# Fitting an antibody to a bacteriophage protein

A tyrosine sits on one strand of this target, just ahead of a loop rich in lysine and arginine, and that is where we begin. The target is a bacteriophage protein from Burkholderiaceae, possibly just one domain of it, and our binder is an antibody Fv. Every structure and every effect on binding here is computed, not measured.

Here is the target: MKAIVEQDLKEAAIAGTIKDFIIEEVEGGFILLTIFARSNVEHVLYTQRKRARTWVNVNSLLEFIVQYKPELPEVRVRLIRRSNN

And here is the starting antibody: VH: EVQLVESGGGLVQPGGSLRLSCAASGFTVSRYPMHWVRQAPGKGLEWVAYIRTRHGYTDYADSVKGRFTISADTSKNTAYLQMNSLRAEDTAVYYCARVLDESPSYLLGFLAYWGQGTLVTVSS VL: DIQMTQSPSSLSASVGDRVTITCRASQDVIFLLAWYQQKPGKAPKLLIYSADTLQSGVPSRFSGSGSGTDFTLTISSLQPEDFATYYCQQSASLPWTFGQGTKVEIK

A model of the two together, with the target as the first chain:
């Protein structure tokens, strides 16, 4: 796992190197993980305020994803465990 | 008040096994990534493993991958490090640690809370 | 893996001195850098996180600066309780890595 900022995502979109996205549920919303063409390393999107960017509304996150890779056929969602085990 | 108390350290022969425990109080381990960091005598700090307890994902330093297993028991509010196939170079003080807060901002982790450590000695 | 290199490895200073410790990352860590203080026989204590943010309860004589690959810890006026070993740590990429440490000794 590695941290990136949106400028890295913009540069990757221009270069055509975004391979996939993963939406991960966290406390209070969702974060975005990006996979680039050369690696399976998951990159967490951070803000300029030094924290992982969090969406409360998953539809807004889907619109963000479409902005950067509009032809992506599917996105995996990782959910918080609901079990005590 | 956040507290972490490690236990389970001791003297063990090479190839042996040991399980470390990290009993937590003042927070629930189900909400925070938990870490193990070790320090060989007279040496620096080495990150060993973490568990993202909210999702159950784990990762390990290459030096321990395949030999060590991190886990958590939310009912006991305790994290564990199962150490197998121990080697002399695993001799260290083992600290458990918790990230600064449960915010996604620190998902990758700054270690704000540390236990006092438990010594593991691997010697013939 | 991202290698963290601290400079100097050790230094001697007097009470009241301004002390500067540097940390260099082998790759860009943006601002995901922490500084820890460790005294003999004790666990590390978080001083600075996110490169420049002071942890609660840490004296204001400690400060951090930098971004990307070059970072600095500064103690503006060294106190007797500040003689310790200092570590930087990156949390931008797994595995998380620490610098080798800087020992600050009494002159």
């Amino acid at each position: 796992m590695k941290a990136i900022v949106e400028q890295d995502l913009k540069e990757a979109a221009i270069a055509g190197t975004i391979k996939d996205f993963i939406i991960e549920e966290v406390e209070g919303g969702f974060i975005l993980l990006t996979i680039f063409a050369r690696s399976n390393v998951e990159h967490v999107l951070y803000t300029q305020r030094k924290r992982a960017r969090t969406w409360v509304n998953v539809n807004s996150l889907l619109e963000f994803i479409v902005q950067y890779k509009p032809e992506l056929p599917e996105v995996r969602v990782r959910l918080i465990r609901r079990s005590n085990n | 008040e956040v507290q972490l108390v490690e236990s389970g350290g001791g003297l063990v022969q090479p190839g042996g096994s040991l399980r470390l425990s990290c009993a937590a109080s003042g927070f629930t381990v189900s909400r925070y990534p938990m870490h193990w960091v070790r320090q060989a005598p007279g040496k620096g700090l080495e990150w060993v493993a973490y568990i993202r307890t909210r999702h159950g994902y784990t990762d390990y330093a290459d030096s321990v991958k395949g030999r060590f297993t991190i886990s958590a028991d939310t009912s006991k509010n305790t994290a564990y490090l199962q150490m197998n196939s121990l080697r002399a170079e695993d001799t260290a003080v083992y600290y458990c640690a918790r990230v600064l807060d449960e915010s996604p901002s620190y998902l990758l982790g700054f270690l704000a809370y540390w236990g006092q450590g438990t010594l593991v000695t691997v010697s013939s | 893996d991202i290698q963290m290199t601290q400079s100097p490895s050790s230094l001697s200073a007097s009470v009241g001195d301004r002390v500067t410790i540097t940390c260099r990352a082998s790759q860009d860590v943006i601002f995901l850098l922490a500084w820890y203080q460790q005294k003999p026989g004790k666990a590390p204590k978080l001083l600075i996180y996110s490169a420049d943010t002071l942890q609660s309860g840490v004296p204001s004589r400690f400060s951090g600066s930098g971004s990307g690959t070059d970072f600095t810890l500064t103690i503006s006026s060294l106190q007797p309780e500040d003689f310790a070993t200092y570590y930087c740590q990156q949390s931008a990429s797994l595995p998380w890595t620490f610098g080798q440490g800087t020992k600050v000794e009494i002159k």

H: and L: mark the antibody's heavy and light chains, each numbered sequentially; residues without a prefix are the target's. Our tyrosine is Tyr46. In each round, a script makes a swap or two in the best design so far, which we call the template.

## Round 1: H:Tyr50→Val

H:Tyr50, in CDR-H2, only grazes Met1. The valine variant's predicted grip is about as tight as before, so the template stays.

Valine makes no steady contact. H:Leu108 picks up Lys2 and Val44, while H:Tyr57 leaves Arg78. The ring at position 50 apparently contributes little.

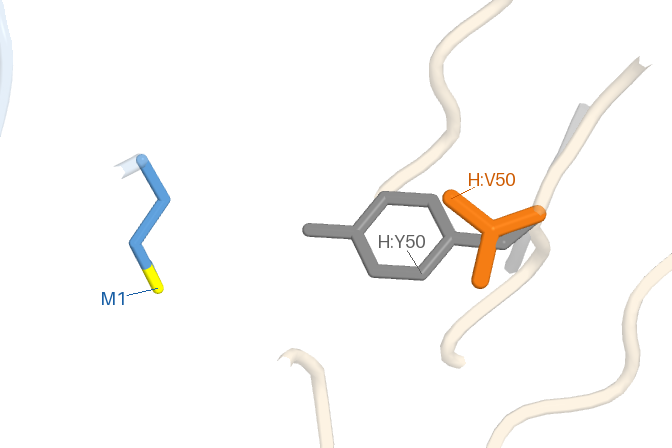
H:Tyr50→Val beside Met1, with the old side chain gray, the new one orange and target residues blue. Dashes in these pictures mark polar contacts in a single prediction; the text goes by what most predictions agree on, which may be fewer bonds.

## Round 2: H:Ser105→Asp

H:Ser105, in CDR-H3, brushes Tyr46, Lys50, Arg51 and Ala52. The computed change in binding is essentially none, and we keep serine.

Aspartate rests against Arg51 and Ala52 and hydrogen-bonds to the Ala52 backbone. No salt bridge appears, so these gains may just repay the cost of stripping water from a charge.

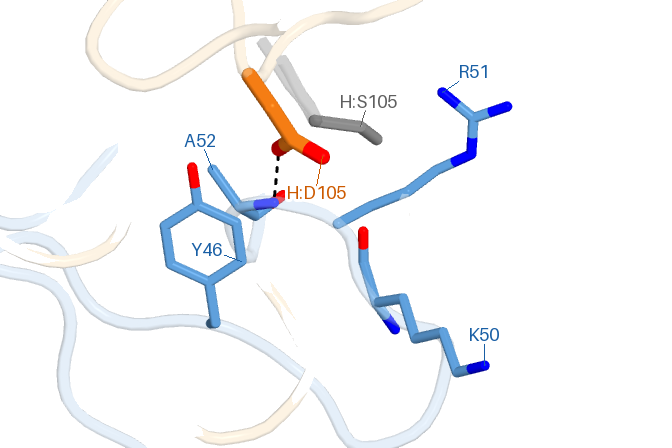
H:Ser105→Asp with Tyr46, Lys50, Arg51 and Ala52.

## Round 3: H:Pro104→Arg and L:Ala92→Leu

H:Pro104, in CDR-H3, lightly touches Val26, Glu27, Ala52 and Thr54. L:Ala92, in CDR-L3, hydrogen-bonds to Ala3, backbone to backbone. After both swaps, predicted binding is greatly reduced, and we drop the pair.

The complex has no reliable arrangement to inspect. Added bulk or the loss of proline's stiffness could be responsible, but this round cannot separate the swaps.

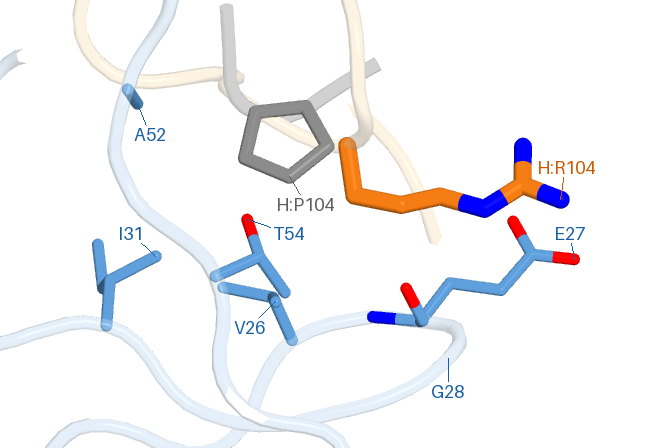
H:Pro104→Arg with Val26, Glu27, Gly28, Ile31, Ala52 and Thr54.

## Round 4: H:Leu108→Met

H:Leu108, in CDR-H3, lies against Met1 and Tyr46. The methionine variant's modelled grip is neither clearly tighter nor looser, so leucine stays.

Methionine keeps Tyr46 but lets go of Met1, and L:Ile30 loses Val5. Either hydrophobic side chain seems able to cover the tyrosine.

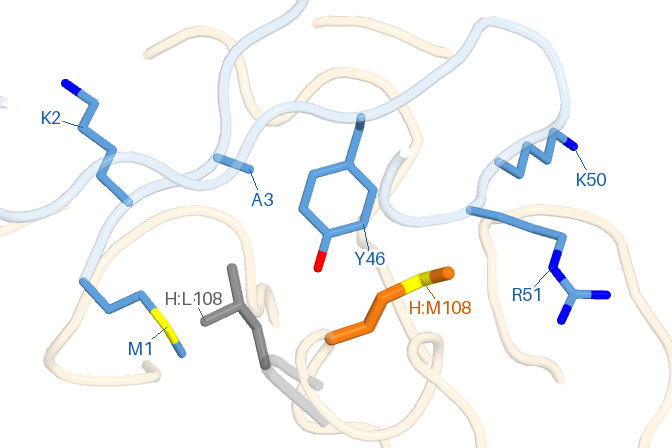
H:Leu108→Met with Met1, Lys2, Ala3, Tyr46, Lys50 and Arg51.

## Round 5: L:Ala92→Leu

Now we take this CDR-L3 swap alone, at the alanine whose backbone pairs with Ala3. The predicted change in binding is a decrease, and alanine stays.

Again, no trustworthy pose emerges. Backbone pairing needs a close approach, which leucine may obstruct. The loss is smaller than in round 3, suggesting that H:Pro104→Arg added harm there.

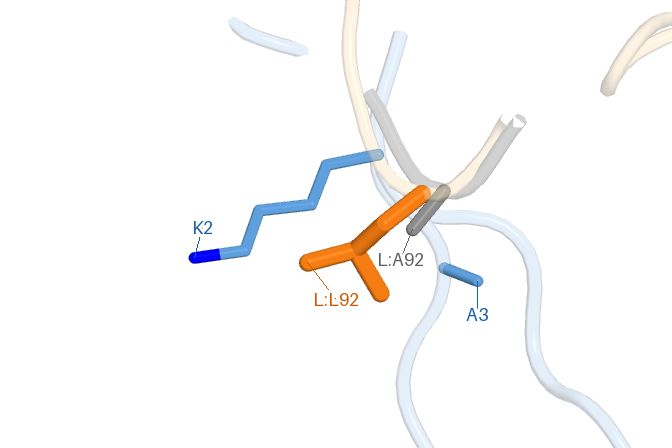
L:Ala92→Leu with Lys2 and Ala3.

## Round 6: H:Tyr106→Trp and L:Phe31→Tyr

H:Tyr106, in CDR-H3, has no steady partner. L:Phe31, in CDR-L1, leans on Tyr46 and Lys50. Binding after these swaps is predicted to improve, and both enter the template.

Tryptophan reaches Val26. The new tyrosine preserves phenylalanine's packing and adds a hydrogen bond to the Thr47 backbone, presumably through its hydroxyl. Either swap could help, and we cannot divide the credit.

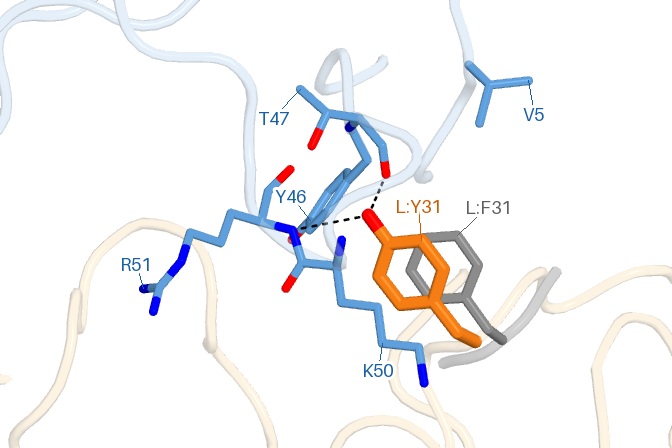
L:Phe31→Tyr with Val5, Tyr46, Thr47, Lys50 and Arg51.

## Round 7: H:Thr28→Gly

H:Thr28, in CDR-H1, makes no lasting contact with the target. The glycine variant's computed grip is much the same, and we keep threonine.

Glycine finds no partner either. Elsewhere, H:His55 meets Ile80 and H:Leu107 meets Ile31, without evident benefit. Position 28 seems peripheral.

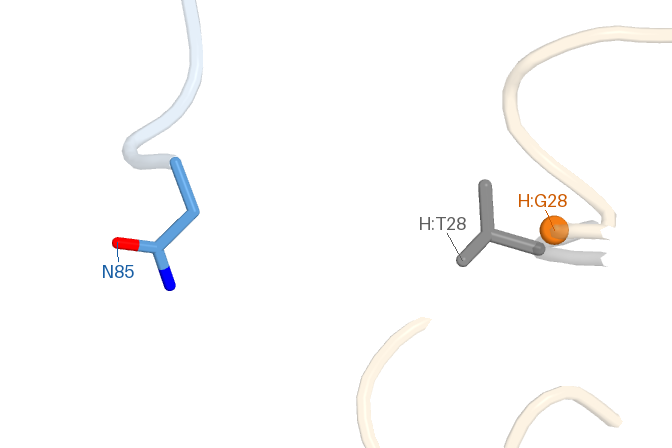
H:Thr28→Gly with Asn85.

## Round 8: H:Tyr57→Arg

H:Tyr57, in CDR-H2, packs against Arg78 and hydrogen-bonds to it. The modelled change in binding is an increase, so arginine joins the template.

It forms a salt bridge with Glu42, which probably outweighs having the like charge of Arg78 nearby. H:Arg52 is also no longer close to Arg78. The Ile80 and Ile31 contacts of round 7 appear too, while L:Ser50 stops packing against Lys50.

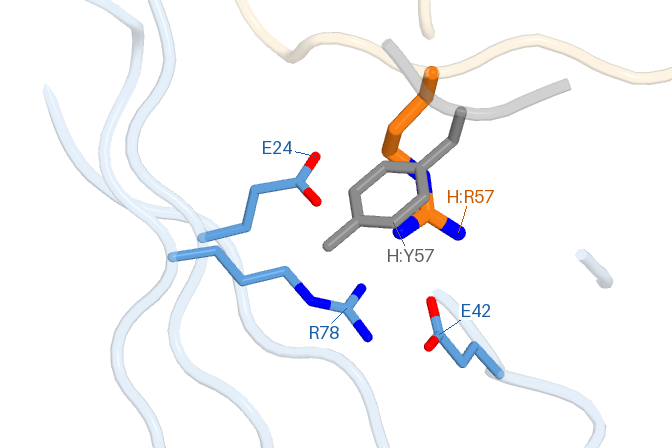
H:Tyr57→Arg with Glu24, Glu42 and Arg78.

## Round 9: L:Tyr31→Asn

In this template, L:Tyr31 lies against Tyr46 and Lys50 and hydrogen-bonds to the backbone of Thr47 and Arg51. Predicted binding after the swap falls sharply, and tyrosine stays.

Asparagine retains only Lys50, and neighboring L:Ile30 loses Val5. A short amide probably cannot replace a ring that both covers Tyr46 and reaches into the adjoining loop.

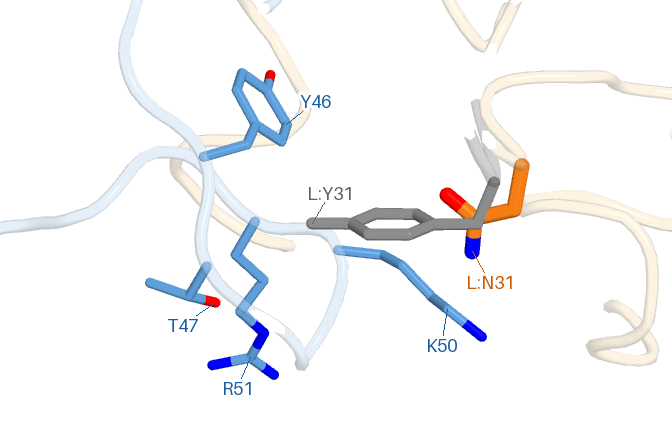
L:Tyr31→Asn with Tyr46, Thr47, Lys50 and Arg51.

## Round 10: L:Leu32→Val

Next door in CDR-L1, L:Leu32 also rests on Tyr46. The valine variant's predicted grip is far looser, so we keep leucine.

Valine still touches Tyr46, and L:Ser50 regains its packing with Lys50. But hydrogen bonds vanish between H:Leu107 and Tyr46, L:Tyr31 and Arg51, and L:Ser50 and Lys50. The shorter side chain may change how the whole patch seats.

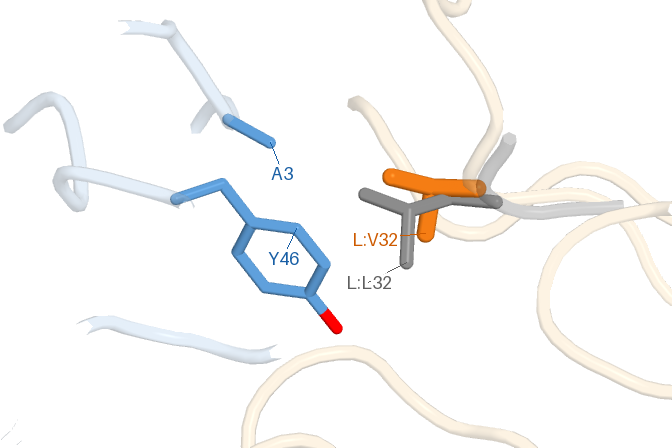
L:Leu32→Val with Ala3 and Tyr46.

## Round 11: H:Arg57→Asn

H:Arg57 pairs with Glu42 while sitting close to Arg78. The computed change in binding is a decrease, and arginine stays.

Asparagine holds on to nothing, and the H:Leu107 backbone loses its hydrogen bond to Tyr46. Relief from the like charge apparently does not make up for the missing salt bridge.

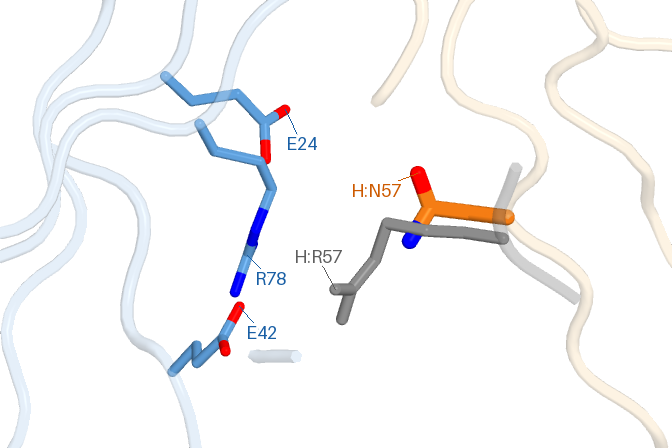
H:Arg57→Asn with Glu24, Glu42 and Arg78.

## Round 12: H:Arg52→Lys

H:Arg52, in CDR-H2, forms a salt bridge with Glu24. Binding after the swap is predicted to weaken, so the template is unchanged.

Lysine keeps that bridge, and L:Ser50 gains packing with Lys50, so the contacts don't explain the loss. Perhaps arginine's broad guanidinium group fits the carboxylate better.

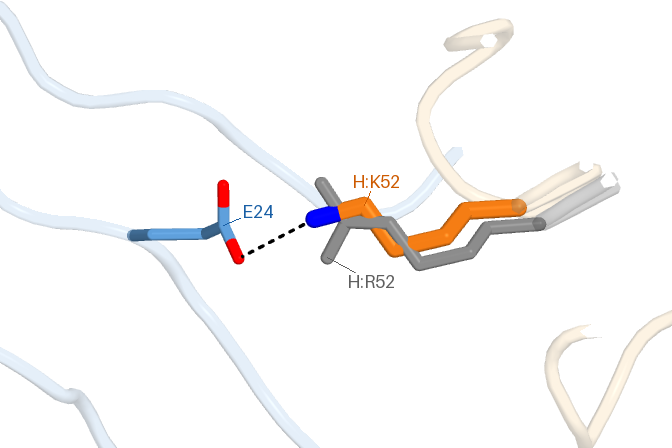
H:Arg52→Lys with Glu24.

## Round 13: L:Ser93→Thr

L:Ser93, in CDR-L3, sits against Lys2. The threonine variant's modelled grip is about level with the template's, and serine stays.

Threonine only skims Met1 and Lys2, while L:Ser50 again packs against Lys50. This side chain may matter little because its neighbors, L:Ala92 and L:Leu94, hold the target through their backbones.

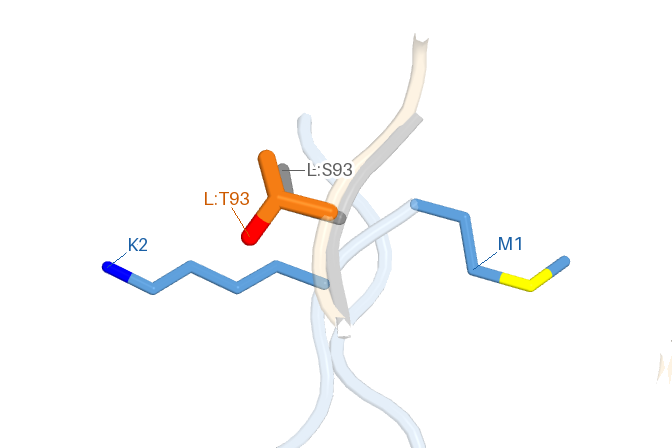
L:Ser93→Thr with Met1 and Lys2.

## Round 14: H:Trp106→Lys

H:Trp106, in CDR-H3, covers Val26. The predicted change in binding is an increase, and lysine enters the template.

Lysine trades that packing for a salt bridge with Glu27. H:Leu107 shifts from Ile31 to Val44 and loses its hydrogen bond to Tyr46. Beside this acidic stretch, a flexible positive side chain seems worth more than a ring.

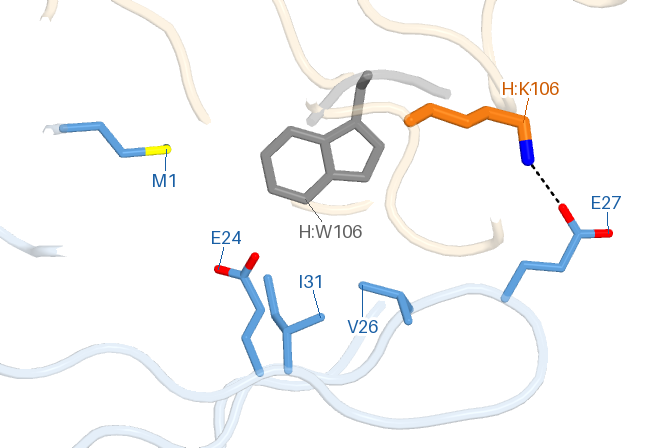
H:Trp106→Lys with Met1, Glu24, Val26, Glu27 and Ile31.

## Round 15: L:Tyr31→Asp

L:Tyr31 packs against Tyr46 and Lys50 and hydrogen-bonds to the Thr47 backbone. Computed binding after the swap is greatly reduced, and we keep tyrosine.

Aspartate makes a salt bridge with Lys50 but gives up Tyr46 and Thr47. Contacts also shuffle around H:Arg57, H:Leu107 and H:Leu108. As with asparagine, losing the ring is the likely problem, and a matching charge does not rescue it.

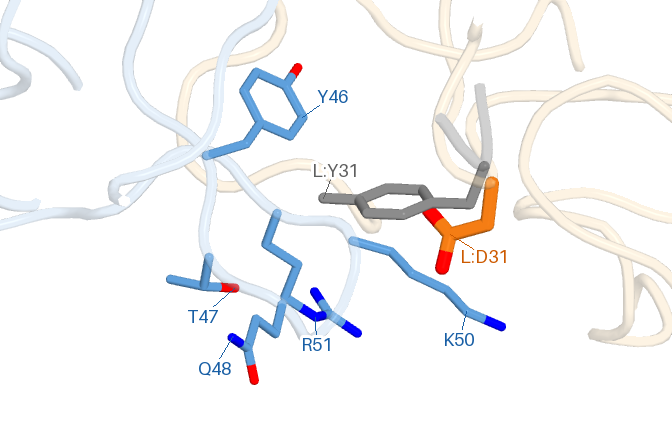
L:Tyr31→Asp with Tyr46, Thr47, Gln48, Lys50 and Arg51.

## What this target wants

The best design comes from round 14 and carries H:Tyr57→Arg, H:Tyr106→Lys and L:Phe31→Tyr. It is predicted to bind far better than the start, with moderate confidence in the modelled interface.

Here is its sequence: VH: EVQLVESGGGLVQPGGSLRLSCAASGFTVSRYPMHWVRQAPGKGLEWVAYIRTRHGRTDYADSVKGRFTISADTSKNTAYLQMNSLRAEDTAVYYCARVLDESPSKLLGFLAYWGQGTLVTVSS VL: DIQMTQSPSSLSASVGDRVTITCRASQDVIYLLAWYQQKPGKAPKLLIYSADTLQSGVPSRFSGSGSGTDFTLTISSLQPEDFATYYCQQSASLPWTFGQGTKVEIK

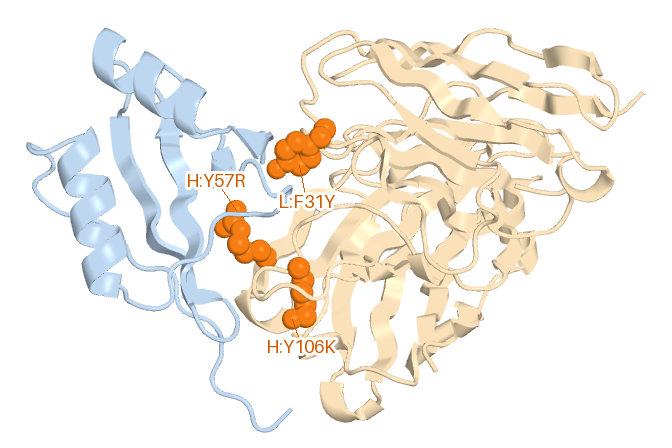
The whole final complex, with the target pale blue, the binder pale orange and the side chains that differ from the start as orange spheres.

Around Tyr46, the predictions favor aromatic and hydrophobic cover: a ring at L:31, probably best as tyrosine, leucine at L:32, and leucine or methionine at H:108. L:Asp52, whose role goes untested, pairs with nearby Lys50.

Toward the glutamates, they favor long, positive side chains: H:Arg52 for Glu24, H:Arg57 for Glu42, and H:Lys106 for Glu27, alongside H:Arg31. At the target's N-terminus, they favor a small residue at L:92, where CDR-L3 pairs with the target's backbone.

They argue against short polar residues at L:31, valine at L:32, leucine at L:92, lysine at H:52, asparagine at H:57 and, less certainly, arginine at H:104. And a new salt bridge looks a poor trade when it costs the ring against Tyr46.